# Side-chain changes in a nanobody against PTS glucose transporter subunit IIA

The target is PTS glucose transporter subunit IIA from Criibacterium bergeronii.

Target sequence: MLFDFLKKSNKISVNSPVSGTVKNLSAVKDEAFSKGLLGNGLAVIPSSGEIYCPVDGTLVSVFSTGHAFGIRQENGVELILHIGVDTVRLKGKGFNSKVKQDQSVKKGDLLTICDFQLIRDSGYETDVILVVSNCSEDKMNFLVSENDKVDKTTDILEISE

Starting nanobody, numbered sequentially along the chain and not by an antibody scheme: QVQLQESGGGLVQAGGSLRLSCAASGSISASSSMGWYRQAPGKQRELVAAIRAIGRAIYANSVKGRFTISRDNAANTVYLQMNSLKPEDTAVYYCNVVERDPDEGIANYWGQGTQVTVSS

The two are predicted to dock like this:
């Protein structure tokens, strides 16, 4: 019984998409994220503008405004990476996407460069939000806590297959 | 375009039960959240319960243990079983779908609402 359970354990690590400070998902000022309606995850308050791919996979969506990305791993796990709160209203201002729909990507690939000072000056929260949209919560193990400093090489989350 | 149709509301005595259902017309994402909000007179709309296709149900504290949400993904239908109803549960109940939208980010769809009235 125990060995059968262990045989199915295959863990995928997820890196931080940005340098910054970890923020609990529940503290994000958007109910769709903070109440877990789109999945469980966390946010990072960014200290720099470079946004990196947190996992190997395929960009199943690249929003035309450049503020959000859908990433699917080969095992079918999907992540939503959403930059800021209500930032779709900037209509692409402050976002410089470096990737295209359906592109294959690897951990650490640059996805976009964000002008977070412009985003803040426009009145928007800058939280970089990462959620796993199609995974049961009991398969997720967080490796960081609120207020931890992270960068693109920091493992923030493990997903059990 | 997604349209939501609620049913199952009505008048019930305190301690009674009702079952709400909401069918979505059109295609919704498998990663969507389906759920229920309610609005009592003079109060703000509040989340009652929500459920993704995969994951645990989410409940407001005031309804935990009394309400059960469930979802039929093949039928794009969400249900709310409401037991041990109290007068404080009196409200218009709105079906809600939240999903990722490739052009607008997050899309919210709302039903027209169904009245639930719990008499003492």
């Amino acid at each position: 019984m125990l060995f059968d359970f262990l045989k199915k354990s295959n863990k995928i690590s997820v890196n931080s998409p940005v340098s910054g400070t970890v923020k609990n998902l529940s503290a994000v000022k958007d109910e769709a994220f903070s109440k877990g309606l789109l999945g469980n995850g966390l946010a990072v308050i960014p200290s720099s503008g470079e946004i990196y791919c947190p996992v190997d996979g395929t960009l199943v969506s690249v929003f035309s405004t450049g503020h959000a990305f859908g990433i699917r791993q080969e095992n079918g796990v999907e992540l939503i990476l959403h930059i800021g709160v209500d930032t779709v209203r900037l209509k692409g201002k402050g976002f410089n996407s470096k990737v295209k729909q359906d592109q294959s990507v690897k951990k650490g690939d640059l996805l976009t460069i964000c002008d977070f000072q412009l985003i803040r000056d426009s009145g928007y929260e800058t939280d970089v939000i990462l959620v796993v949209s199609n995974c049961s919560e009991d398969k997720m193990n967080f490796l960081v806590s609120e207020n931890d400093k992270v960068d693109k090489t920091t493992d923030i989350l493990e997903i059990s297959e | 375009q997604v349209q939501l149709q609620e049913s199952g509301g009505g008048l019930v005595q305190a301690g009674g039960s009702l079952r709400l259902s909401c069918a979505a017309s059109g295609s919704i994402s498998a990663s969507s959240s389906m759920g229920w909000y309610r609005q009592a007179p003079g109060k703000q709309r509040e989340l009652v319960a929500a459920i993704r296709a995969i994951g645990r149900a989410i409940y407001a504290n005031s309804v935990k243990g009394r309400f059960t949400i469930s979802r039929d993904n093949a039928a794009n239908t969400v249900y709310l079983q409401m037991n041990s109803l109290k007068p404080e549960d009196t409200a218009v109940y709105y079906c809600n779908v939240v999903e990722r939208d490739p052009d607008e980010g997050i899309a919210n769809y709302w039903g027209q609402g169904t009245q639930v009235t719990v008499s003492s």

All structures and binding outcomes here are computed predictions, not laboratory measurements.

## Step 1: I54V and G55R

Computed against the starting design, I54V with G55R is strongly negative for binding, and the start remains the current lead. In the binder's CDR2, I54 rests on the target's loop residues C135 and S136, while G55 grazes target E137. The variant has no reliable placement on the target. An arginine near a glutamate might seem attractive, but the pair also shortens a packing side chain and removes a flexible glycine, and either could be responsible.

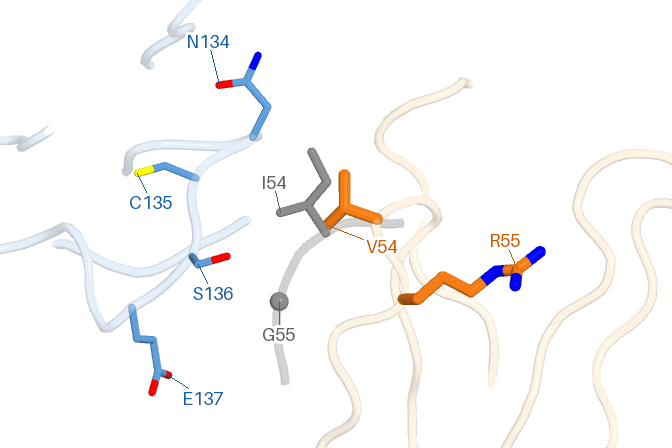
I54V and G55R beside target N134, C135, S136 and E137, with old side chains gray, new ones orange and target residues blue. The close-ups each come from a single predicted structure, whose polar contacts are dashed; only those that persist from model to model count as bonds in the text.

## Step 2: I54D

The binder bearing I54D is predicted to hold the target far less well than the current lead, and is set aside. Aspartate puts a charge where isoleucine lies against target C135 and S136, and no dependable complex emerges. A likely reason is that this loop suits a nonpolar neighbour, since a carboxylate is costly to strip of water.

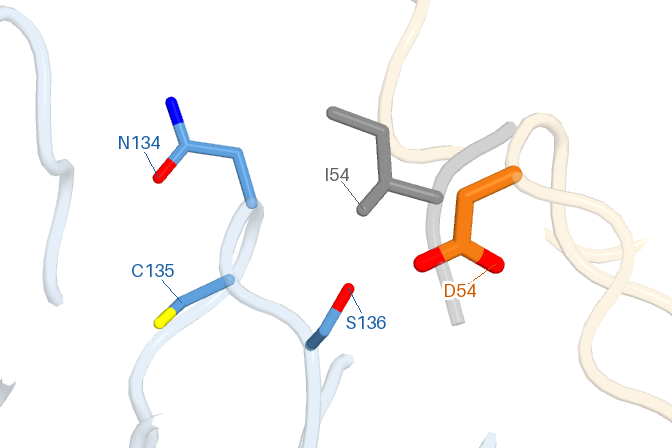
I54D beside target N134, C135 and S136.

## Step 3: G55M and D103S

G55M and D103S together yield a much looser predicted binder, so neither is kept. Both original residues are peripheral: G55 lies at the edge of target E137, and D103, in CDR3, just reaches target V88. These faint contacts do not explain the loss, and the variant's position is too uncertain to reveal new ones.

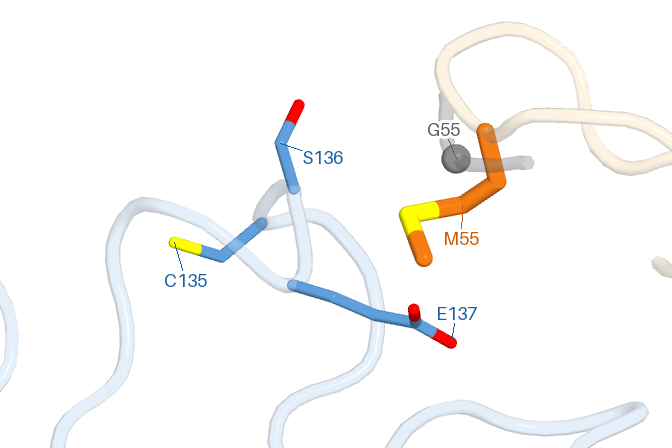
G55M near target C135, S136 and E137.

## Step 4: I106L

Applied to the current lead, I106L is predicted to be highly detrimental to binding and is dropped. I106, in CDR3, sits against a hydrophobic patch formed by the target's helical F33 and loop residue L38. Leucine has the same size and similar hydrophobicity, yet the binder no longer settles convincingly. Because the two differ only in where they branch, shape appears to matter here.

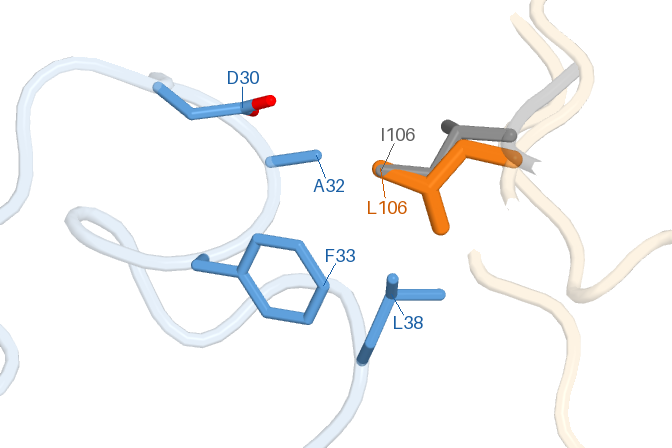
I106L with target D30, A32, F33 and L38.

## Step 5: I54V and G105V

By the model's reckoning, the variant with I54V and G105V binds about as well as the current lead, which stays in place. Binder V54 lies against target N134 and C135, where isoleucine meets C135 and S136. In CDR3, G105 only skims target F63 and H67, whereas valine presses on both rings and on H82.

The added packing may offset a cost at position 54, or both changes may be neutral. Valine at 54 is at least tolerable in this pairing, which casts suspicion on G55R in step 1.

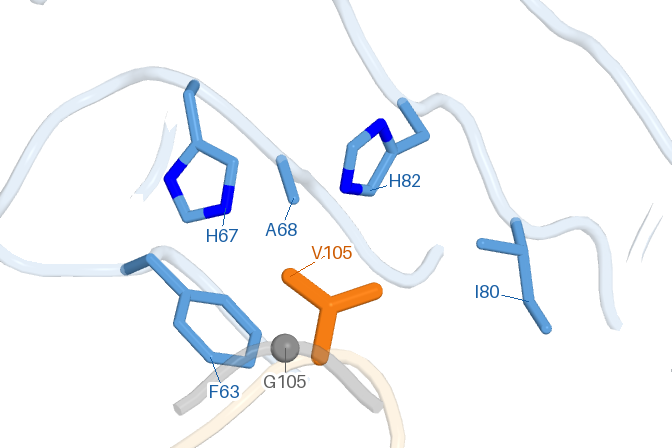
G105V among target F63, H67, I80 and H82.

## Step 6: I54L and I58F

The pair I54L and I58F seems to hurt predicted binding badly and is not retained. In the lead, CDR2 residue I58 lies on target G36, and I54 on target C135 and S136. The variant finds no trustworthy arrangement. Contact with a glycine means a close approach to backbone, which may leave little room for a phenyl ring, though the altered branching at 54 could also be the cause.

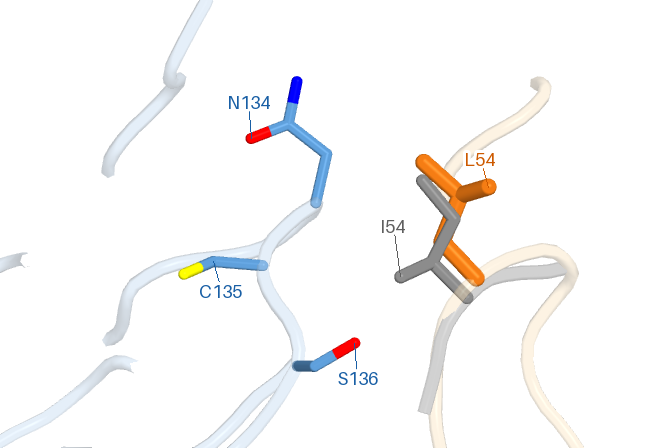
I54L next to target N134, C135 and S136.

## Step 7: D101Y and D103S

The computed outcome of D101Y with D103S is negative for binding, and the current lead stands. Tyrosine at binder position 101 only brushes target F63, as the aspartate does, so the ring gains no real packing. Position 103 trades a glancing contact with target V88 for equally light ones with F63 and S64, and binder I54 picks up target N134. Nothing in these contacts clearly accounts for the decline.

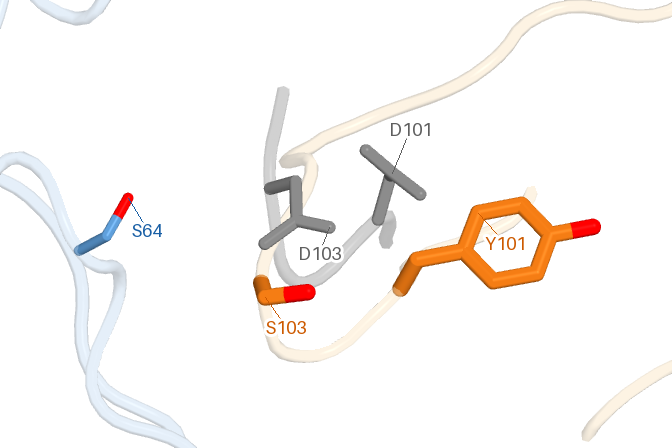
D103S and D101Y near target S64.

## Step 8: S31E and R52K

With S31E and R52K, the binder is expected to stick far worse than the current lead, and both are discarded. S31, in CDR1, hardly meets target S133, but R52 in CDR2 is heavily engaged. It lies along target L37, L38 and G39, donates a hydrogen bond to the S133 backbone and forms a salt bridge with E137.

The variant cannot be placed with confidence. Lysine lacks arginine's flat, multiply donating guanidinium group, making R52K the likelier cause, although it is not tested alone.

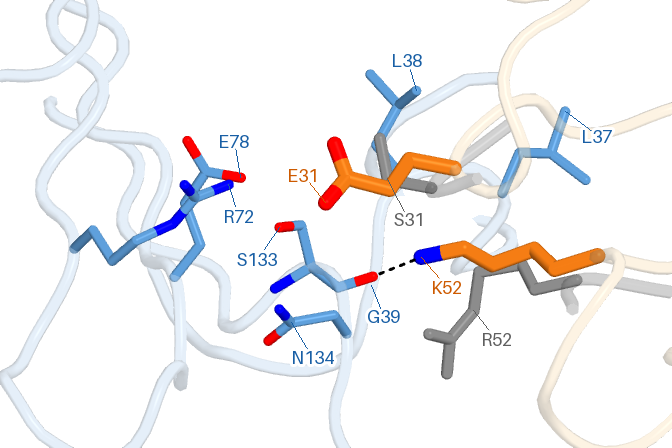
R52K and S31E with target residues including L37, L38, G39 and S133.

## Step 9: S33V and D101Y

Introducing S33V and D101Y gives a far looser binder in the prediction, leaving the lead unchanged. The small CDR1 residue S33 nestles against target L37, while D101 is only marginally in touch with target F63. No credible complex forms with the new pair. Valine might seem a natural partner for leucine, but its branch may crowd the site. D101Y, also present in the loss at step 7, may contribute.

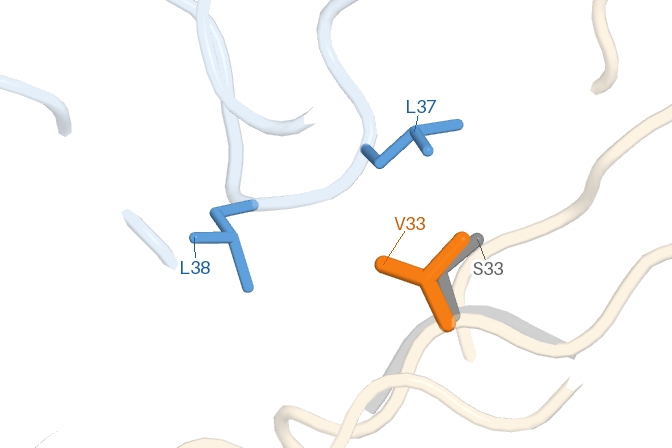
S33V laid onto the earlier design's pose, beside target L37 and L38.

## Step 10: S33M

On its own, S33M is predicted to be severely detrimental to binding and is not carried forward. Serine's fit against target L37 gives way to an unresolved binding position. Here the loss belongs to binder position 33 alone. Together with the valine result, it suggests that small size or a hydroxyl matters more there than added hydrophobic surface.

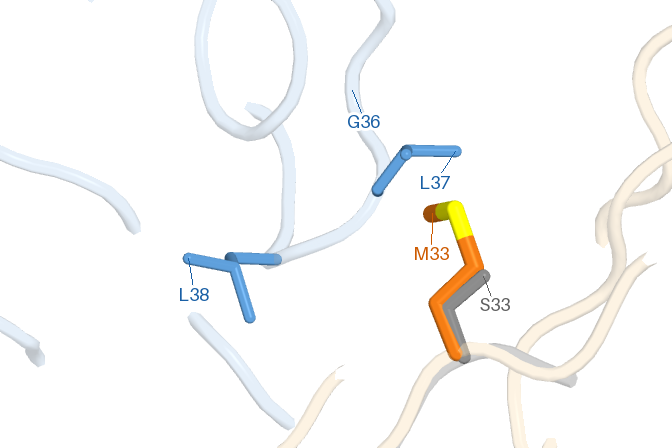
S33M superimposed on the earlier design's pose, with target G36, L37 and L38.

## Step 11: S33M and E99M

As modelled, the variant combining S33M and E99M is a much weaker binder than the current lead, and is rejected. E99, in CDR3, lies at the fringe of target L38, next to the L37 that binder S33 contacts. Methionine could in principle suit that leucine, but the complex remains ill defined. S33M suffices for such a loss, so this shows only that E99M fails to rescue it.

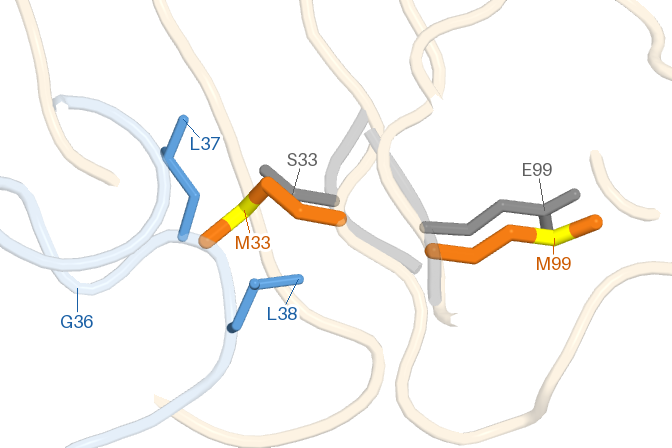
S33M and E99M by target G36, L37 and L38.

## Step 12: G55L and R100N

G55L with R100N appears to harm modelled binding, so the lead is unaltered. Leucine at binder position 55 gains packing against target N134 and C135, where glycine merely grazes E137. In CDR3, R100 hydrogen-bonds to target S61 and leans on I80; asparagine gives up both and meets F63. Binder R52 also loses its salt bridge to target E137. The lost interactions may outweigh the new packing, but the two changes cannot be separated.

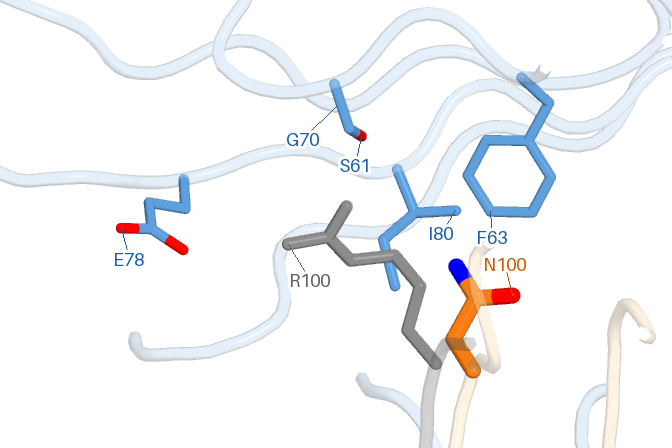
R100N among target S61, F63, E78 and I80.

## Step 13: R52K and R100K

Compared with the current lead, R52K with R100K computes as strongly negative for binding, and both arginines stay. Charge is conserved, yet the variant has no secure position on the target. R52's bonds to target S133 and E137, and R100's to target S61, may depend on arginine's reach and geometry. R52K is common to this loss and step 8, which suggests that positive charge alone is insufficient at 52.

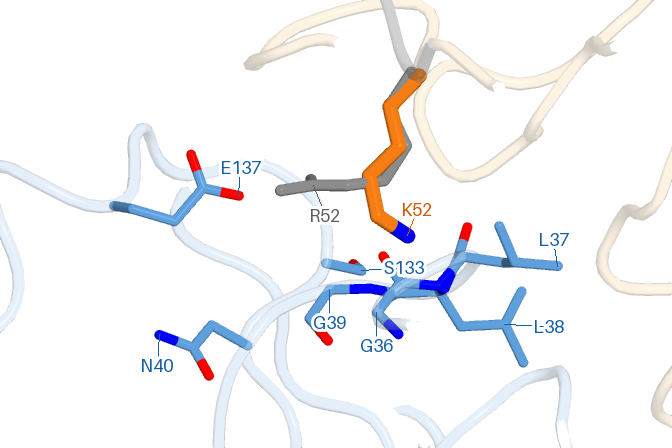
R52K laid onto the earlier design's pose, with target residues including L37, G39, S133 and E137.

## Step 14: E104G

The binder bearing E104G is predicted to stick better than the current lead, and takes its place. Glutamate at this CDR3 position scarcely reaches target V88. With glycine, the binder's backbone forms a hydrogen bond to target H67, and binder I54 also gains contact with target N134. Removing a nearly idle side chain plausibly lets the loop bend or approach so that its main chain can engage.

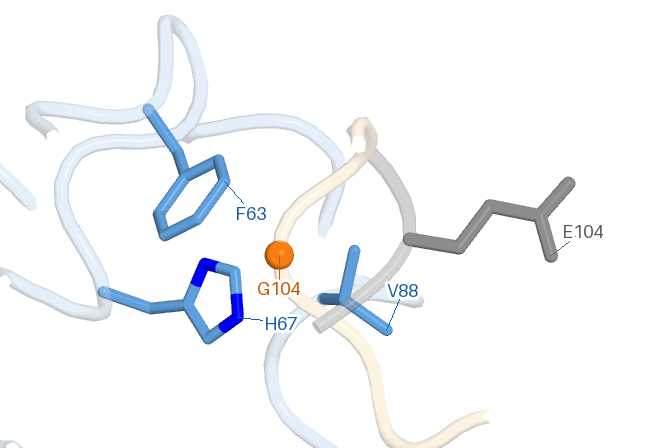
E104G with target F63, H67 and V88.

## Step 15: I106R

I106R, applied to the lead that now carries G104, yields a far looser predicted binder and is abandoned. Isoleucine's seat on target F33 and L38 has no dependable counterpart in the variant. Target D30 and D86 lie in the vicinity, but any attraction to them appears not to compensate. With leucine also failing, the patch seems to require both nonpolar character and a particular shape.

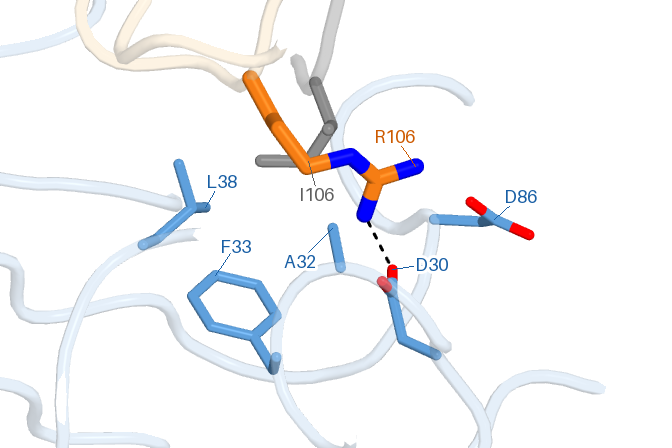
I106R near target D30, F33, L38 and D86.

## Step 16: A50E and R52Y

Together, A50E and R52Y are predicted to be very damaging to binding, and neither is adopted. In the current lead, CDR2 residue A50 lightly touches target L37. Binder R52 covers target L37 to G39, bonds to the backbones of S133 and C135, and pairs with E137.

No convincing complex results. Tyrosine cannot reproduce that polar network, and glutamate brings a charge beside a leucine, so either change could be enough.

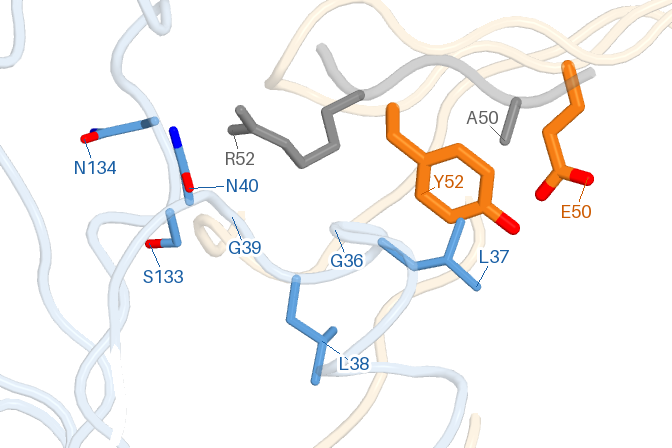
R52Y and A50E with target residues including L37, L38, G39 and S133.

## Step 17: R100I and D103E

By the model's estimate, the variant with R100I and D103E is a far stronger binder, and it becomes the current lead. Before the change, binder R100 rests on target I80 without its original hydrogen bond to S61. Isoleucine engages both F63 and I80, while E103 keeps aspartate's light contacts with target F63, T65, H67 and V88.

Elsewhere, binder R56 gains packing on target E137. Binder R52 loses its bond to target C135, and binder I54 and V98 lose their packing on target S136 and L37, respectively. A better hydrophobic match at 100 is the most plausible source of the gain, though D103E may share in it.

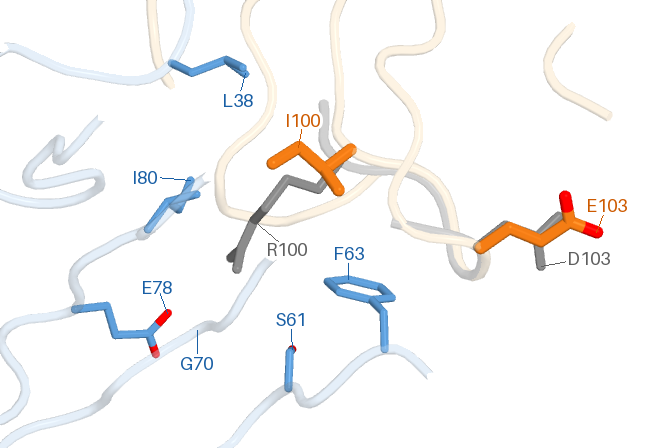
R100I and D103E with target residues including L38, S61, F63 and I80.

## Step 18: R56V and G105A

R56V with G105A seems to help predicted binding, and both are kept. In CDR2, R56 lies against target E137 and forms a salt bridge with it; valine rests on S136 instead. A105, like the glycine it replaces, only skirts target V88. Binder R52 regains its hydrogen bond to the target's C135 backbone, and binder I58 adds contact with target L37.

An exposed salt bridge often contributes little, so a closer fit of CDR2 may more than repay its loss. Neither change is isolated, however.

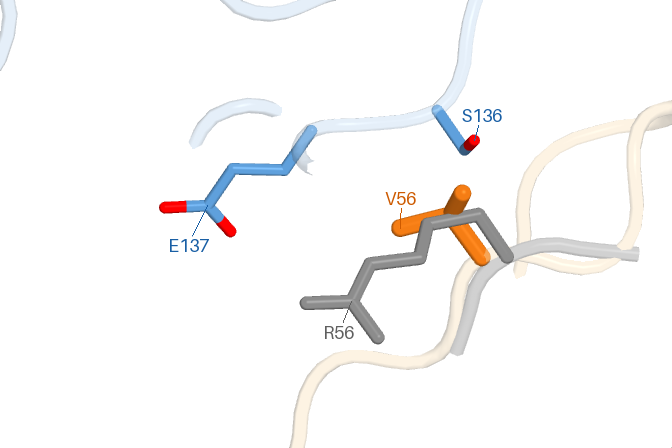
R56V beside target S136 and E137.

## The resulting design

The best design carries R56V, R100I, D103E, E104G and G105A. It is predicted to bind far better than the start, and its interface is modelled with confidence.

Final sequence: QVQLQESGGGLVQAGGSLRLSCAASGSISASSSMGWYRQAPGKQRELVAAIRAIGVAIYANSVKGRFTISRDNAANTVYLQMNSLKPEDTAVYYCNVVEIDPEGAIANYWGQGTQVTVSS

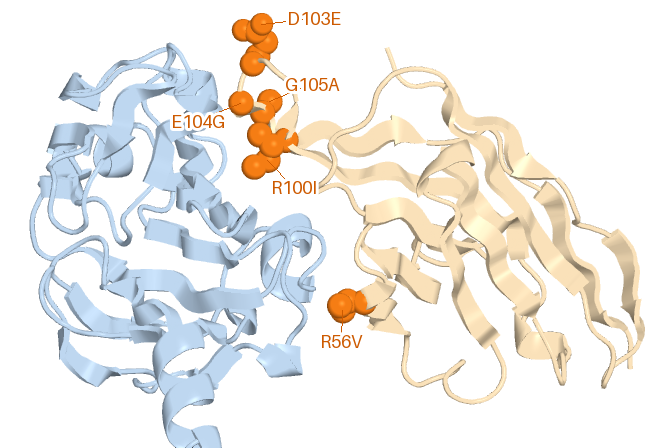
The whole final complex, with the target pale blue, the binder pale orange and side chains that differ from the start as orange spheres.

## What this target wants from a binder

Around the target's E31 to G39 stretch, the predictions favor keeping the original residues. Binder S33 fits against target L37 and hydrogen-bonds to its backbone, framework Y37 bonds to target E31, I58 covers target G36 and L37, and I106 sits on target F33. Binder position 52 is best served by arginine, which links this stretch to the backbone of target S133 and C135. Salt bridges to target E137 appear dispensable, as the final interface has none.

Elsewhere they favor compact, branched, nonpolar side chains: binder I54 and V56 along target N134 to S136, and I100 against target L38, F63 and I80. The support for V56 and I100 comes from paired changes. Glycine is preferred at binder position 104, where the backbone bonds to target H67.

In the binder, the predictions argue against methionine at 33, aspartate at 54, and leucine or arginine at 106. Paired changes also cast doubt on valine at 33 and on replacing R52 or G55. At the closely fitted positions, matching charge or hydrophobicity appears insufficient without matching shape.